Side chain choices for a minibinder against a DUF1840 protein

The target is a DUF1840 domain-containing protein from Thiotrichales: MIRFTSPAAASVSMFEKDAKALIRMMGHSGTIPSAIRTEDVATALQHLEAALKAEASQTDASNKQPPADAEPAVSTNVRAYPLLELLRAAVTTQKNVMWEKDTAFF

The starting design is a 92-residue minibinder: SRVESLLMAVQFLIRALKRELAGYSREARRLAVELRRMVERTPLTSRDLSRIFDGLSELLEMLAKDPNLDDRVIERRIRDIIRLVEEAAAAN

The site spans the target's strand residues S34, A35 and M98 to E100, along with loop residues including P7, P33, R37, K95 and N96. The binder faces it with helices 1 and 3. All structures and changes in binding here are computed predictions, with no measurement to confirm them. Each step makes substitutions in the template, the best design so far.

Problem: How does S5Q+L60Y fare against the target compared with the starting design?

Solution: It is predicted to fare far better, and becomes the template. On helix 1, S5 offers a backbone hydrogen bond to target N96. The longer glutamine keeps it, adds a side-chain bond to the N96 backbone and lies against target K95. On helix 3, Y60 rests on target P33, which leucine only grazed. This step alone cannot divide the credit.

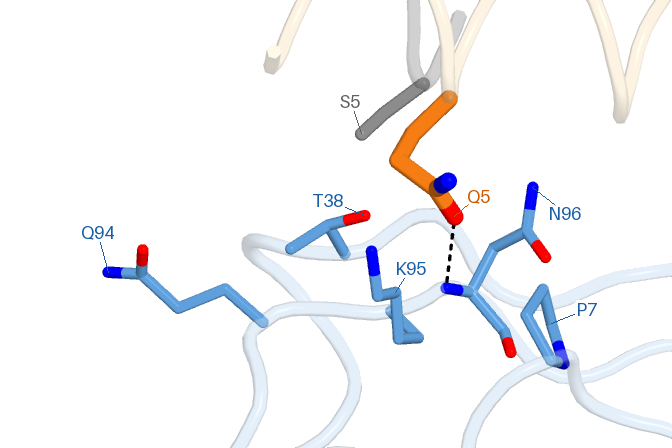
S5Q near target K95 and N96, with the old side chain gray, the new one orange and target residues blue. Dashes in these pictures mark polar contacts in a single prediction; some don't hold up in repeat predictions, and the text doesn't count them.

Problem: Does M8G+F53I damage binding to the target?

Solution: It does; predicted binding suffers greatly. In the template, M8 on helix 1 touches target P7 and M98, while F53 on helix 3 covers target A35 and R37. The variant cannot be placed reliably. Both substitutions remove nonpolar surface, and glycine may also loosen the helix.

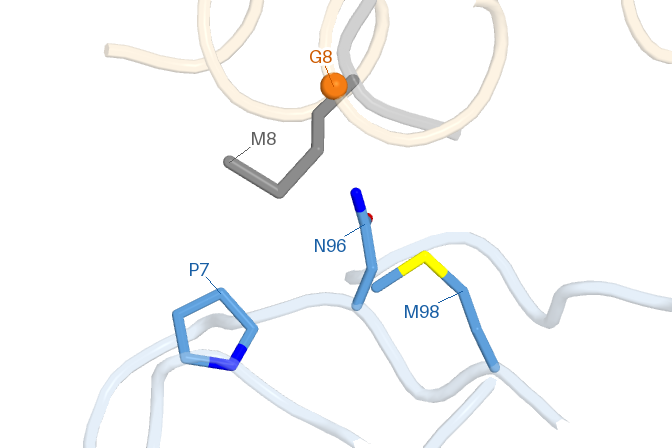
M8G beside target P7, N96 and M98.

Problem: Briefly, what does R2D+Q5T do to binding?

Solution: It impairs it in the model. Position 2 on helix 1 makes no lasting target contact as either residue. T5 keeps the backbone bond to target N96 but loses glutamine's side-chain bond and its contact with target K95, probably because threonine is too short.

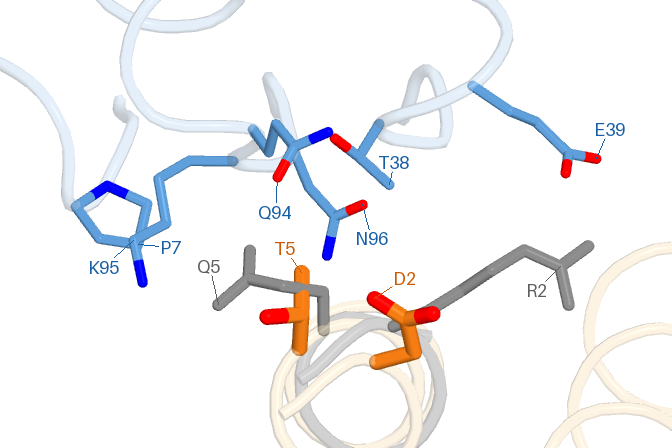
R2D+Q5T with target E39, K95 and N96.

Problem: Will Q5D+S50Y let the binder engage the target more strongly?

Solution: No, less strongly, by prediction. D5 gains a salt bridge to target K95 but gives up the side-chain bond to target N96. On helix 3, Y50 trades serine's hydrogen bond to target R37 for packing against target R37 and E39 and a bond to E39. The new contacts apparently do not repay the losses.

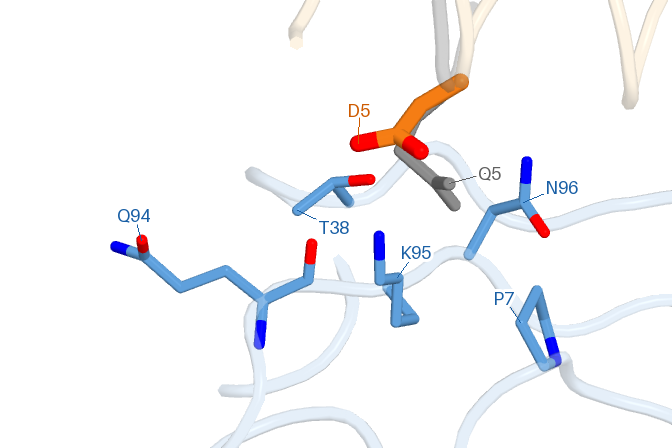
Q5D near target Q94, K95 and N96.

Problem: Does L13S+S50M make this a better binder?

Solution: No, it is predicted to be a much worse one. The template sets L13, on helix 1, against target S34 and bonds S50 to target R37, while the variant finds no dependable docking position. Serine lacks leucine's bulk and methionine lacks serine's hydroxyl, so either could be responsible.

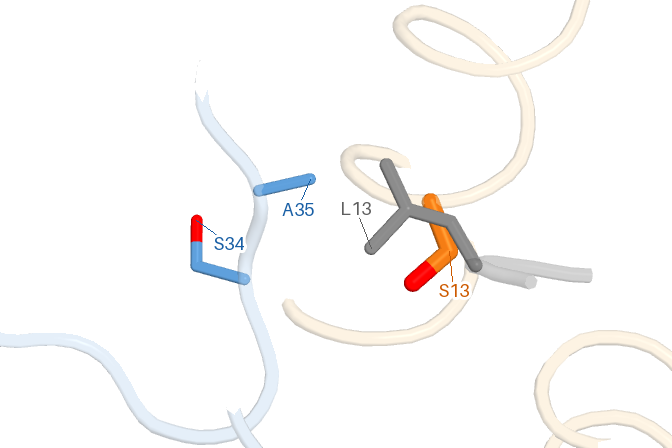
L13S beside target S34 and A35.

Problem: How does A16I compare with the template?

Solution: It fares worse in the prediction. A16 on helix 1 sits against target P33, and isoleucine keeps that contact while reaching target E100. A branched, oily group may crowd this carboxylate, the salt-bridge partner of binder R19.

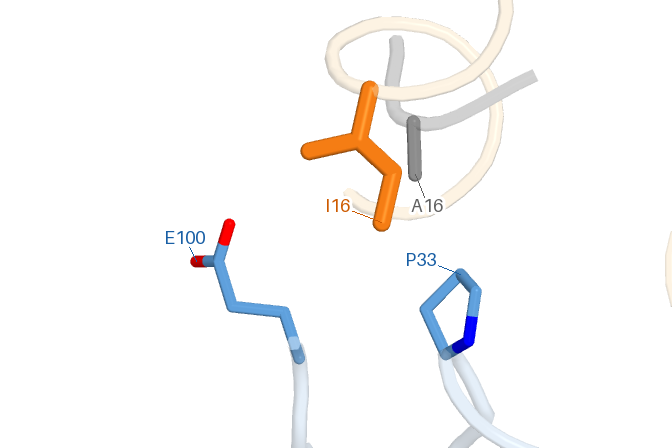
A16I with target P33 and E100.

Problem: Does D54W harm binding?

Solution: It does; modelled binding suffers badly. D54 on helix 3 only brushes target R37, and the tryptophan variant has no trustworthy placement, so contacts explain little. The ring may not fit, or a negative charge near the arginine may matter.

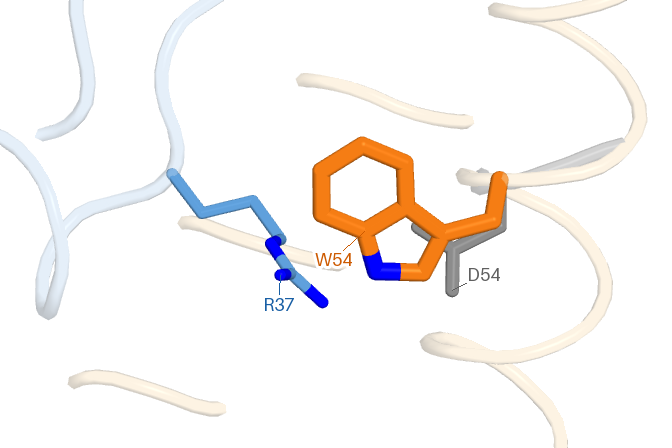
D54W near target R37, with the variant laid onto the earlier design's pose.

Problem: In short, how does F53I+E61Q affect binding?

Solution: It is predicted to impair it severely. On the template's helix 3, F53 meets target A35 and R37, and E61 leans on target T31. How the variant would sit is uncertain. Both steps containing F53I do poorly, which casts suspicion on losing the ring, though neither isolates it.

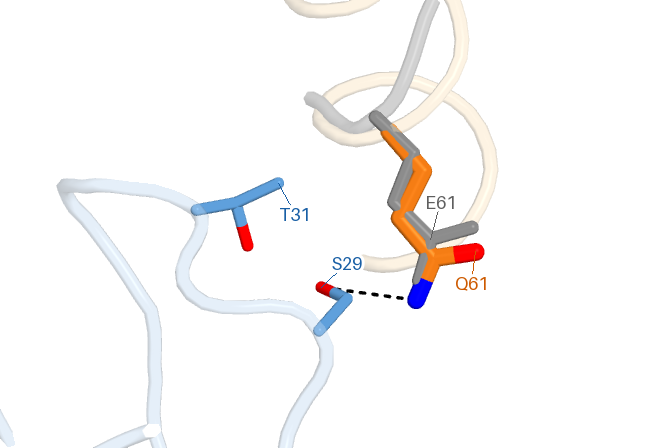
E61Q beside target S29 and T31.

Problem: Will A64T let the binder hold the target more strongly?

Solution: No, the expected hold is weaker. A64 on helix 3 scarcely reaches target T31, whereas threonine settles against it. That added contact does not explain the decline, though threonine's lower helix propensity might.

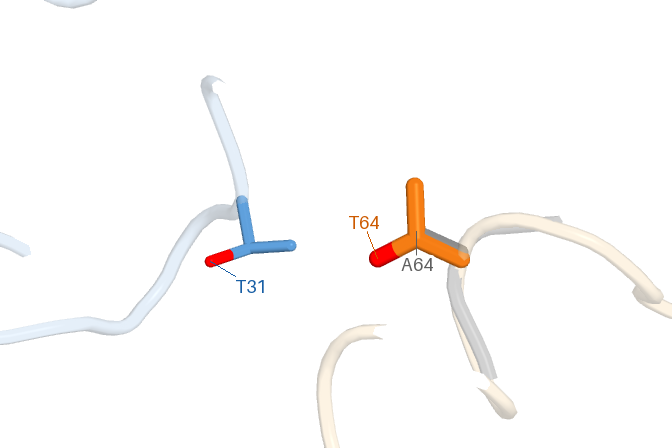
A64T next to target T31.

Problem: Does F12S+R19K make for a better binder?

Solution: No, a far worse one in the model. On helix 1, F12 spreads across target P33, M98, W99 and E100, and R19 forms a salt bridge with target E100. The variant yields no convincing complex. Lysine preserves the charge, so the missing ring is the likelier cause.

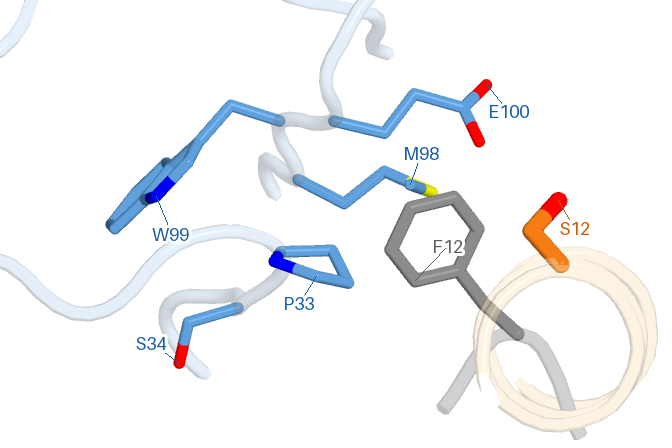
F12S among target P33, M98, W99 and E100.

Problem: How does L6D fare relative to the template?

Solution: It is predicted to fare better, and is carried forward. L6 on helix 1 lies against target R37, while D6 loses that packing and sits near the like charge of target E39. These contacts do not account for the gain. A longer-range attraction to target R37 is possible, but no salt bridge appears.

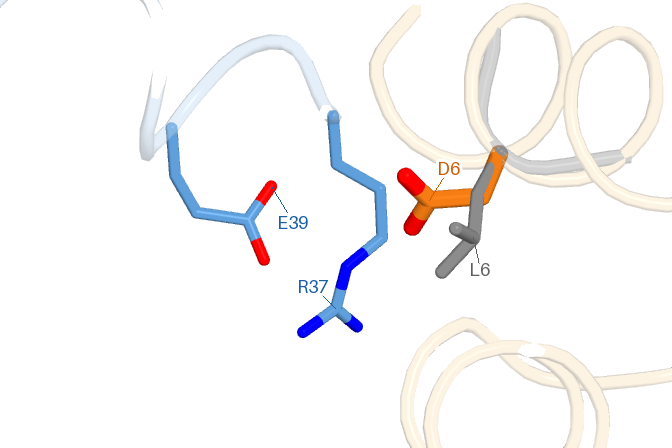
L6D near target R37 and E39.

Problem: Does A9V+Y60L damage binding?

Solution: It doesn't; computed binding improves, and this becomes the template. A9 on helix 1 only skims target A35, N96 and M98, while valine rests against N96, plausibly filling a gap. Position 60 returns to leucine and largely lets go of target P33. Binder F12 also leaves target P33, and binder E61 eases off target T31. Neither substitution is isolated, but the tyrosine appears dispensable here.

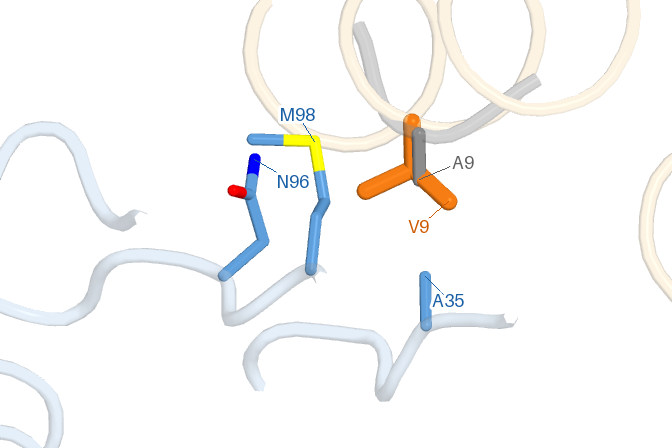
A9V with target A35, N96 and M98.

Problem: Briefly, what does E61L mean for binding?

Solution: It impairs predicted binding. Glutamate and leucine both make only glancing contact with target S29 and T31, but binder F12 loses target W99. Leucine may suit this polar edge poorly or shift the binder's seating.

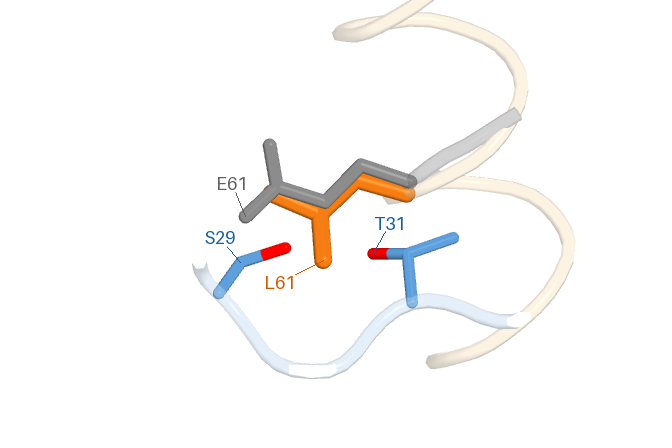
E61L beside target S29 and T31.

Problem: Will R19K+E20Y let the binder engage more strongly?

Solution: No, far less strongly, the model suggests. K19 retains the salt bridge to target E100, but Y20 on helix 1 only grazes target I32 and P33, where glutamate lay against P33. Binder V9 gains target A35, and binder F12 swaps target W99 for P33. The helix may be sitting differently, through either substitution.

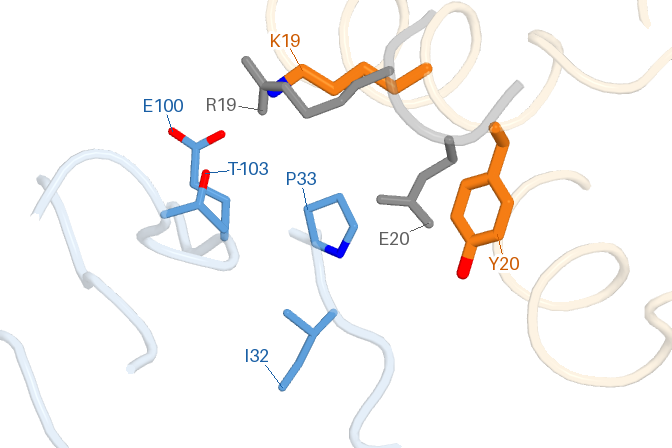
R19K+E20Y with target I32, P33 and E100.

Problem: Does F53V make this a better binder?

Solution: No, the prediction is a worse one. Valine still touches target R37 but no longer reaches target A35, and a new contact between binder V9 and target R37 does not compensate. This lone substitution suggests that phenylalanine's reach matters.

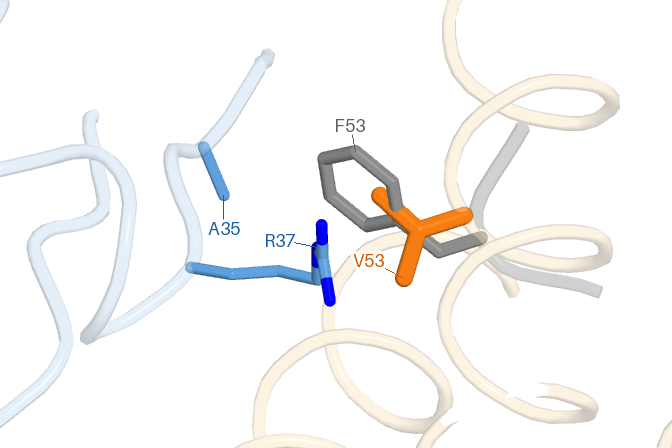
F53V beside target A35 and R37.

Problem: How does F12D do compared with the template?

Solution: It fares far worse in the calculation. F12 covers target A35, M98, W99 and E100, while aspartate keeps only M98, and binder Q5 loses its backbone bond to target N96. Binder L13 and L60 pick up target A35 and P33 respectively, and binder R15 pairs with target E100. These gains seem unable to offset putting a small acid where a broad ring lay.

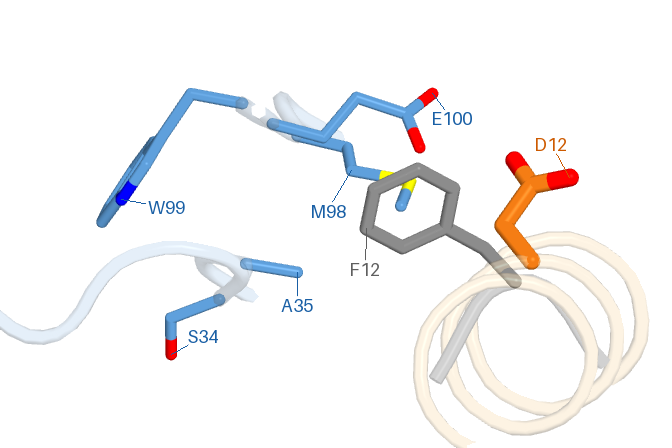
F12D among target A35, M98, W99 and E100.

Problem: Does F53E hurt binding to the target?

Solution: It does; predicted binding suffers heavily. Glutamate stays against target R37 and forms a salt bridge with it, but loses target A35, while binder F12 regains target P33. Charge pairing looks like a poor substitute for nonpolar cover here.

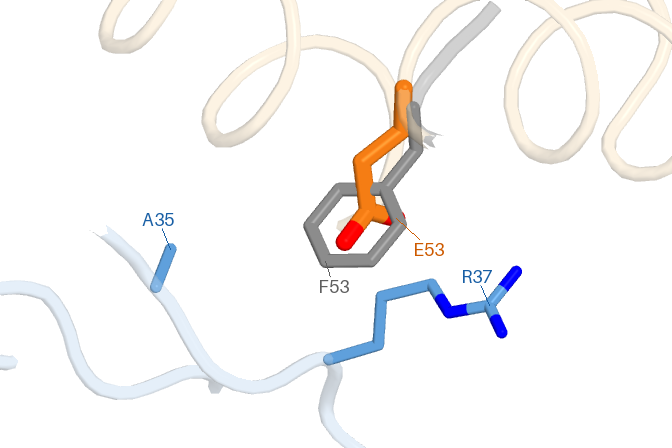
F53E next to target A35 and R37.

Problem: What does L13W do to binding?

Solution: It sharply impairs modelled binding. Leucine fits against target S34, whereas tryptophan leaves the binder without a reliable bound arrangement. The indole is probably too large for the space.

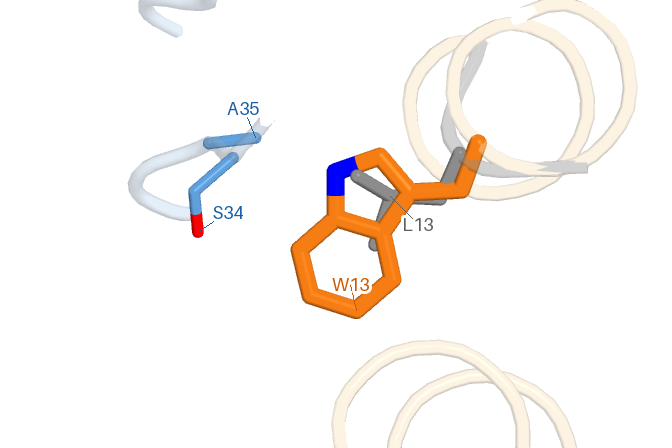
L13W beside target S34 and A35.

Problem: Will E20W+F53E let the binder grip the target more strongly?

Solution: No, the predicted grip is much weaker. The template's E20 contacts target P33 and its F53 contacts target A35 and R37, but the variant's placement is unresolved. F53E is already very costly alone, so the effect of E20W is unclear.

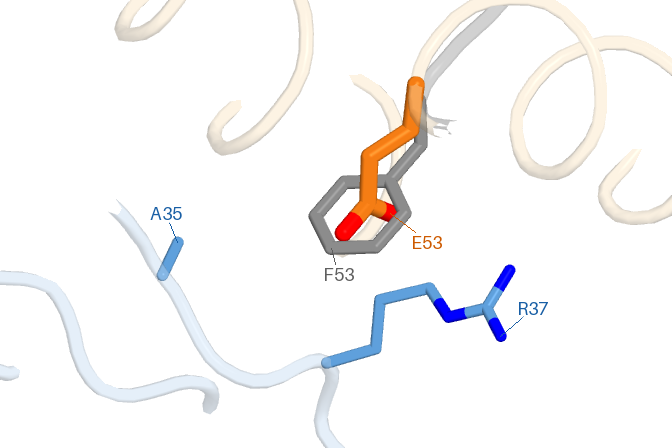
F53E with target A35 and R37.

The best design overall carries S5Q+L6D+A9V, has a confidently modelled interface and is predicted to bind far better than the start: SRVEQDLMVVQFLIRALKRELAGYSREARRLAVELRRMVERTPLTSRDLSRIFDGLSELLEMLAKDPNLDDRVIERRIRDIIRLVEEAAAAN

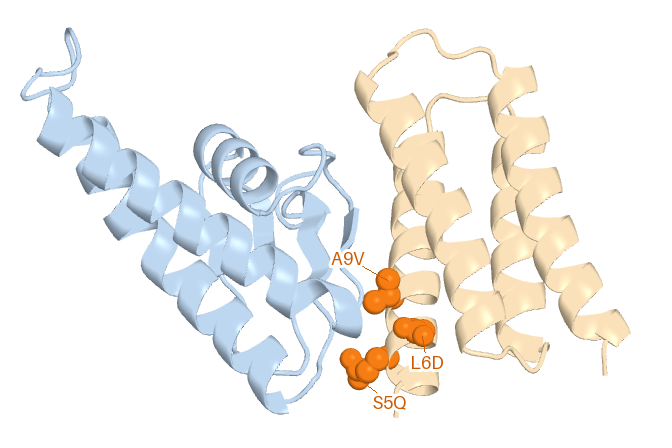
The final complex, with the target pale blue, the binder pale orange and side chains that differ from the start as orange spheres.

The predictions favor an interface carried by binder F12, over the target's A35 and M98 to E100, and binder F53, across target A35 and R37. Both positions seem to need a broad nonpolar ring. Nearby, the favored side chains are modest in size: leucine at binder position 13 against target S34, and alanine at 16 against target P33.

Around target K95 and N96, the best variants have glutamine at binder position 5, long enough to hydrogen bond with the target's backbone. The top design adds valine at 9, though neither substitution is tested alone. Aspartate is favored over leucine at 6 for reasons the contacts leave open. The predictions also support keeping binder R19 by target E100, binder E20 by target P33 and binder S50 by target R37, on evidence from paired substitutions only.

They argue against shrinking either phenylalanine or replacing it with an acid, adding bulk at binder positions 13, 16, 54 or 64, and putting leucine at 61. A new contact or salt bridge is worth weighing against the packing and hydrogen bonds it displaces.